Mutating a minibinder against ribosomal protein L13

The target was 50S ribosomal protein L13, a component of the large ribosomal subunit, from the Patescibacteria group. Its binding site consisted mainly of two helical stretches and their neighbouring loops, with hydrophobic side chains set among charged ones.

Target sequence: MQVKTDNKDYTIDASGKSLGRVSSDAAAALMGKRSPGFLRHIPAGVTVRITNAAKANISVKKLAGKIYTRYSGYPGGLKTERMEQVIAKKGYKEVFRRAVYGMLPGNKLRAGRMKHLIVTE

The starting minibinder, 70 residues long: DRKKRRIERLIREIREIIRRTPFDEETKRIARRLIRYMEKSEDLERAIRVLENLLVQLKKERERIEREQQ

This is the structural model for those sequences.
């Protein structure tokens, strides 16, 4: 007996597209809305790939206006970063990863879904 | 060495468009700050990508400004 799996890559070209649109499409695909790769008894394993992230349409004003907040893991360690700082330190891929993360439901599945996201610049 | 020359060329072009276009002061500050980050970056490929995108975005904003002045 052989069980067939249809694992499909869902590719989104970020060139000239807004961060929000690309990230929303990626989040939907990670949740299974864009690629119905289900076999009747095997969950879909969709890899979502965002390409050309460095060519995305992110306005200059958005670079300063978008603030990321995170807890550093230390008591009293609230950290903030502007999008321009994230890009300079970690690249465009980190900006997209953070955007998709924020669009996925904050349940126990989110971390696993994020593992299926690949962003290339 | 080739990548550093490309970075220098991109920075010159960004500085020129900032000088010649009446961007608002916030836009100029952000662009100059990104240039400073990229001048210090050891990741030359990232610097090129960031500066290339910055230039594209500045040219788009210039076009918007020019259309509004017509």

In the starting design, binder helix 2 lay across target Val60, Leu63, Ala64, Glu84, Gln85 and Ala88. Helix 3 hydrogen bonded to the target loop from Ala54 to Asn57 and to the backbone of target Lys89. All structures and outcomes here came from computation, and none from experiment. Each round was built on and compared with the reference, meaning the best design up to that point.

1. Glu26 to Asp, Asn53 to Gly and Leu58 to Lys greatly reduced predicted binding. Asn53 had hydrogen bonded to the backbone of target Ala54 and Ala56, Leu58 had rested on target Val60, and Glu26 had only grazed target Ala64. The variant could not be placed reliably. Glycine cannot make those side-chain bonds and lysine suits a hydrophobic contact poorly, so either may have contributed.

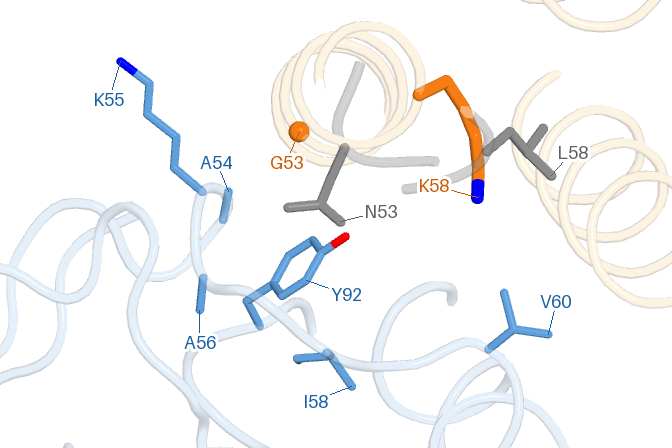
Asn53 to Gly and Leu58 to Lys near target Ala54, Ala56 and Val60, with old side chains gray, new ones orange and target residues blue. Here and below, any dashes link polar atoms that lie close in one sampled model; some don't hold up in repeat predictions, and the text doesn't count them.

2. With Ile30 to Val, Arg46 to Val and Asn53 to Met, the design was predicted to bind far more weakly. No dependable complex emerged. Plausibly, the valines were too short to replace Ile30 against target Val60, Leu63 and Ala64, or Arg46 against target Lys90 and Gly91, while methionine lacked the hydrogen-bonding amide of Asn53.

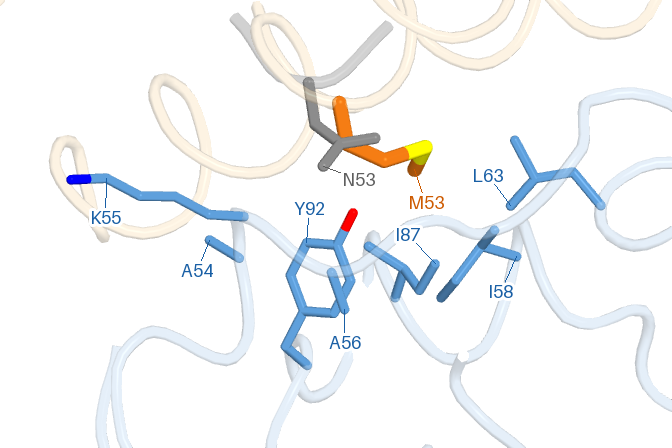
Asn53 to Met among target Ala54, Ala56, Ile87 and Tyr92.

3. Arg46 to Pro and Lys60 to Met were predicted to impair binding severely. Arg46 had hydrogen bonded to the backbone of target Lys89, and Lys60 to target Asn57. Neither replacement can donate such a bond, and proline may also have distorted helix 3, though the model was too uncertain to show it.

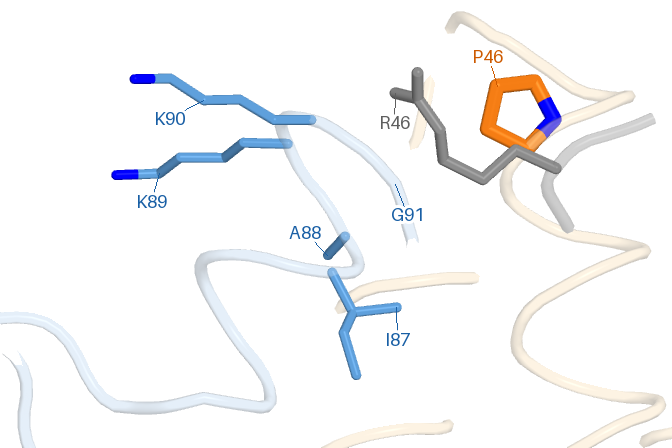
Arg46 to Pro beside target Lys89, Lys90 and Gly91.

4. Tyr37 to Phe with Arg49 to Val underperformed in silico. Phe37 kept the tyrosine's contacts with target Gln85 and Ala88. Val49 still touched target Ala54 but lost the packing and salt bridge with target Glu121, making it the likelier cause.

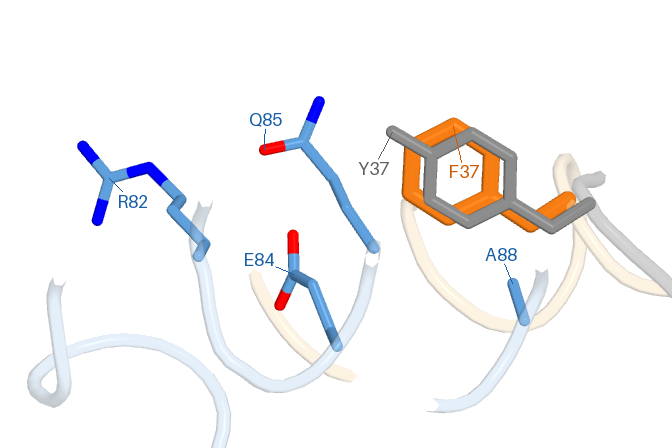
Tyr37 to Phe next to target Gln85 and Ala88.

5. After Asn53 to Trp, Gln57 to Val and Lys60 to Asn, predicted affinity decreased sharply. The original residues had formed a polar stripe along helix 3, bonding to target Asn57 and the nearby loop backbone. No trustworthy arrangement was found, perhaps because a bulky ring and shorter side chains could not reproduce that geometry.

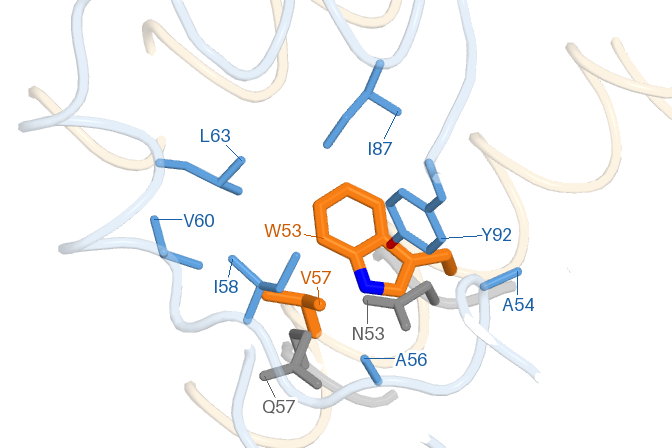
Asn53 to Trp and Gln57 to Val near target Ala54, Ala56, Ile58 and Tyr92.

6. Thr27 to Phe and Arg33 to Met strongly reduced predicted binding. Thr27 had sat against target Val60, and Arg33 had formed a salt bridge with target Glu84. Crowding by the phenyl ring or loss of the charge pair could have been responsible, but the binder's placement was too doubtful to tell.

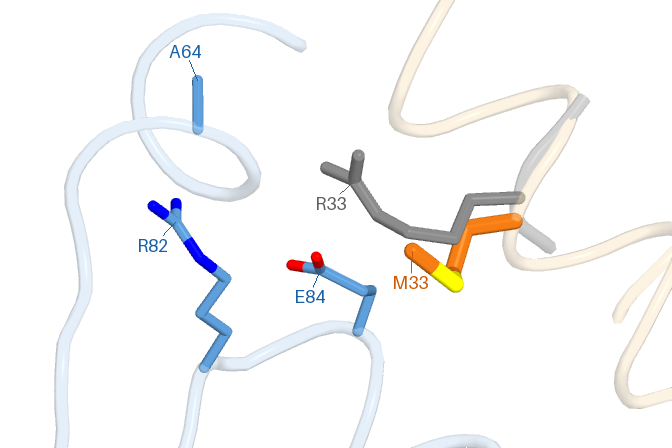
Arg33 to Met near target Ala64, Arg82 and Glu84.

7. Ile14 to Leu, Arg33 to Trp and Met38 to Leu outperformed the reference in silico by a wide margin, and all were carried forward. Arg33 had paired with target Glu84 but lay near the similarly positive target Arg82. Trp33 instead spread over target Glu84, Gln85 and Ala88, suggesting that broad, uncharged packing suited this helix. Leu38 kept the contact with target Ala88, and Leu14 lay outside the interface. The round did not separate their contributions.

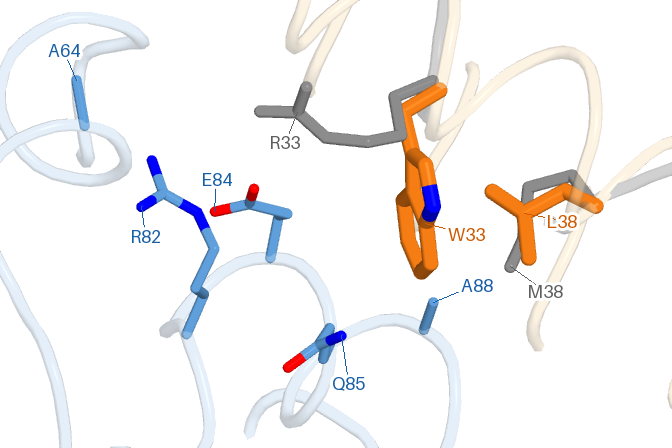
Arg33 to Trp and Met38 to Leu with target Arg82, Glu84, Gln85 and Ala88.

8. Trp33 to Arg with Asp43 to Asn was predicted to bind more weakly than the new reference. Arginine recovered the salt bridge to target Glu84, but gave up target Gln85 and Ala88 and again approached target Arg82. Since loop residue 43 made no lasting target contact, the loss probably came from position 33.

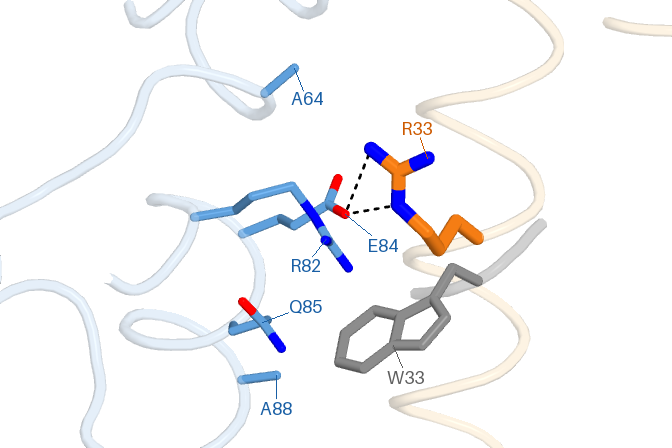
Trp33 to Arg beside target Arg82, Glu84, Gln85 and Ala88.

9. Trp33 to Arg, Leu34 to Met and Glu63 to Asp caused a large decrease in predicted affinity. Arg33 again traded the ring's packing for a salt bridge next to a like charge. Met34 added a contact with target Leu63, and binder Asp63 stayed off the target. The contacts did not clearly explain why this drop exceeded the previous one.

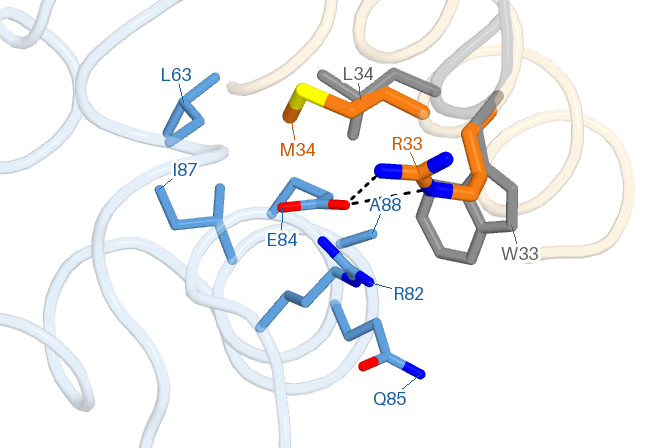
Trp33 to Arg and Leu34 to Met near target Leu63, Arg82 and Glu84.

10. Ile7 to Val and Leu38 to Met left predicted binding essentially unchanged, and neither was kept. Position 7 lay on helix 1, away from the interface, and either side chain at 38 reached target Ala88. This suggested that Leu38 had contributed little in round 7.

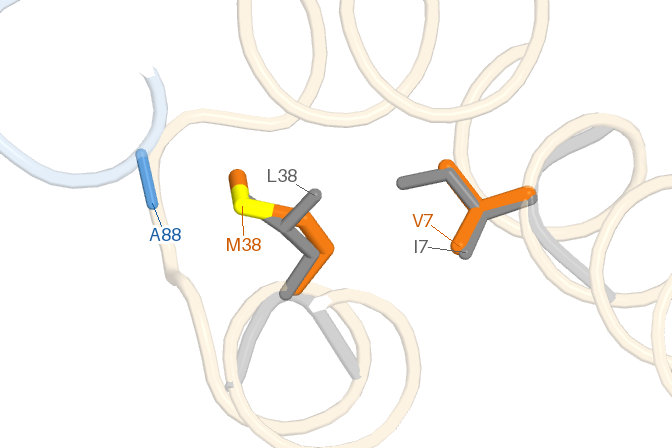
Leu38 to Met and Ile7 to Val, shown with target Ala88.

11. Glu26 to Tyr, Trp33 to Leu and Leu34 to Tyr underperformed heavily in silico. Residue 26 moved from target Ala64 to Lys61, and Leu33 retained only target Glu84. Tyr34 gained packing and a backbone hydrogen bond at target Leu63, but binder Ile30 lost its hold on target Leu63 and Glu84. The larger residue at 34 may have displaced its neighbour, while leucine covered less surface than tryptophan.

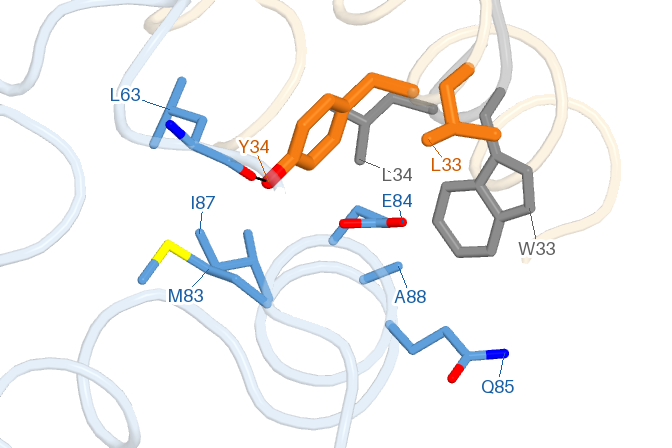
Leu34 to Tyr and Trp33 to Leu among target Leu63, Glu84, Ile87 and Ala88.

12. Thr27 to Met, Arg46 to Trp and Arg49 to Thr were predicted to impair binding greatly. The complex was not modelled reliably. In the reference, Thr27 touched target Val60, Arg46 ran along target Lys89 to Gly91, and Arg49 reached target Ala54 and Glu121. A rigid ring and a short threonine may have been poor substitutes for long, flexible arginines.

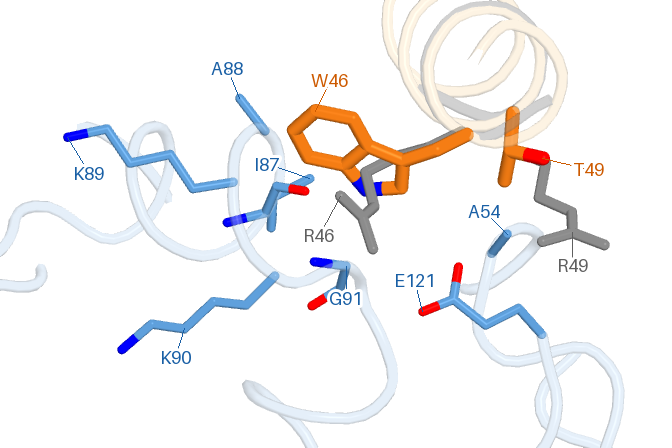
Arg46 to Trp and Arg49 to Thr, overlaid on the reference's pose, near target Ala54, Lys89, Lys90 and Glu121.

13. For Tyr37 to Gln, Val50 to Ile and Glu61 to Arg, predicted binding was much reduced. Tyr37 had leaned on target Ala88 and Lys89, and Val50 on target Ile87 and Tyr92, while Glu61 had no consistent target partner. Without a credible model of the complex, loss of the ring and overfilling at position 50 remained only possible explanations.

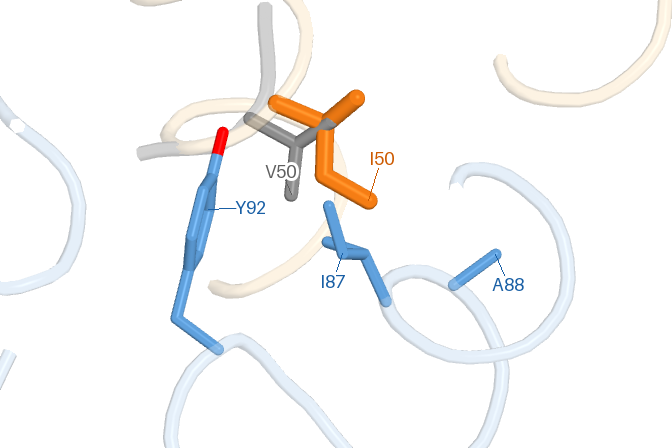
Val50 to Ile against target Ile87, Ala88 and Tyr92.

14. Asp1 to Ser and Leu34 to Met were predicted to improve binding, and both entered the reference. Leu34 had rested on target Glu84, whereas Met34 also reached target Leu63 and Ile87. Binder Asn53 and Gln57 gained hydrogen bonds to target Tyr92 and the Ala56 backbone, respectively. With residue 1 off the interface, methionine's flexible reach into this hydrophobic patch was the likelier cause, although it had not rescued Arg33 in round 9.

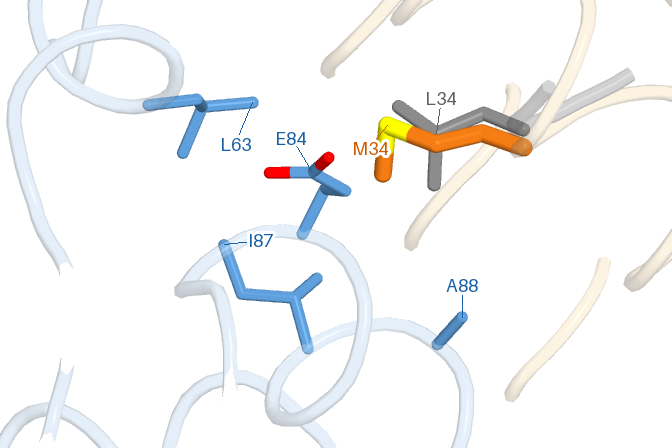
Leu34 to Met with target Leu63, Glu84 and Ile87.

15. With Arg29 to Lys, Trp33 to Arg and Tyr37 to Arg, predicted affinity decreased steeply. Lys29 avoided target Arg82, and the new arginines formed salt bridges with target Glu84. However, both aromatic rings were gone, Arg33 sat near target Arg82, and binder Ile30 parted from target Leu63 and Glu84. Charge pairing apparently could not replace that packing.

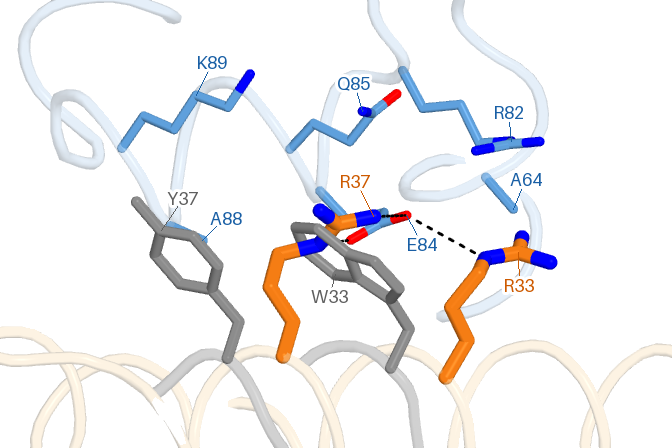
Trp33 to Arg and Tyr37 to Arg near target Arg82, Glu84, Ala88 and Lys89.

16. Lys4 to Glu, Arg29 to Glu and Glu63 to Asp left predicted binding about the same, so the reference stood. None of the new residues engaged the target steadily. Replacing Arg29 removed a positive charge near target Arg82, so that repulsion seemed to have cost little.

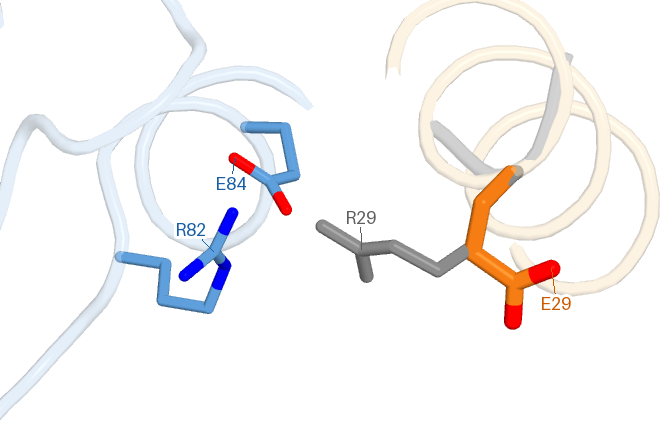
Arg29 to Glu near target Arg82 and Glu84.

17. Trp33 to Arg, Met34 to Leu and Leu38 to Met underperformed the reference in silico. Arg33 regained its salt bridge but lost target Gln85 and Ala88. Leu34 only brushed target Leu63 and Glu84 and no longer reached Ile87, while Met38 stayed on target Ala88. Thinner packing at 33 and 34 was the probable cause.

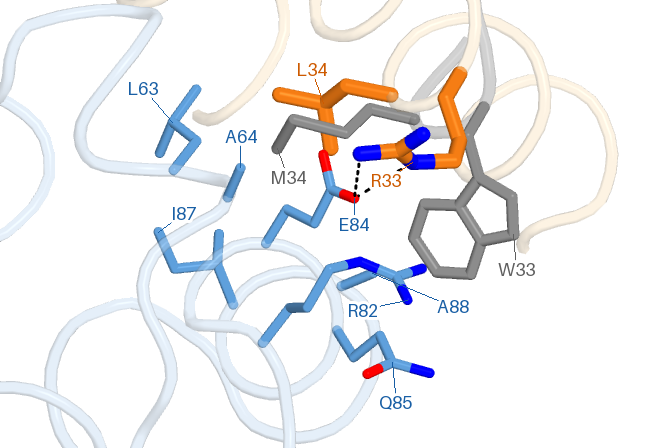
Trp33 to Arg and Met34 to Leu among target Leu63, Arg82, Glu84 and Ile87.

The best design was that of round 14, predicted to bind far more tightly than the start. It carried Asp1 to Ser, Ile14 to Leu, Arg33 to Trp, Leu34 to Met and Met38 to Leu.

Final sequence: SRKKRRIERLIRELREIIRRTPFDEETKRIARWMIRYLEKSEDLERAIRVLENLLVQLKKERERIEREQQ

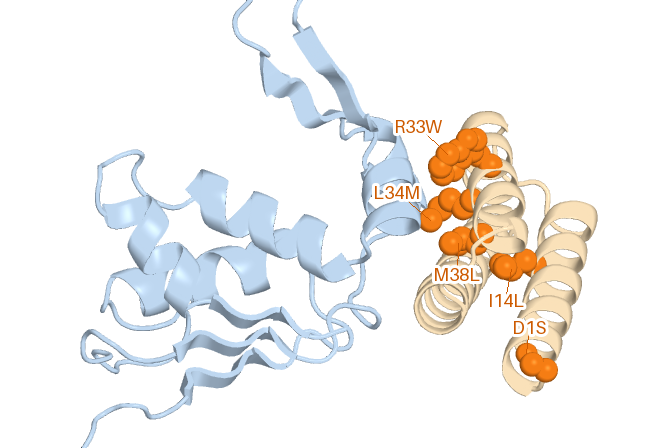
The final complex, with the target pale blue, the binder pale orange and side chains that differ from the start as orange spheres.

On binder helix 2, the predictions favored broad hydrophobic packing: tryptophan at 33 over target Glu84, Gln85 and Ala88 and, alongside it, methionine at 34 reaching target Leu63 and Ile87. Ile30 and an aromatic residue at 37 flanked this pair, and either leucine or methionine served at 38. On helix 3, they favored keeping polar Asn53, Gln57 and Lys60 for the target loop, long arginines at 46 and 49, and compact Val50, although these were only ever changed in combination. They argued against replacing that polar stripe, enlarging Thr27, or trading the aromatic rings of helix 2 for arginines, even when doing so offered a salt bridge with target Glu84.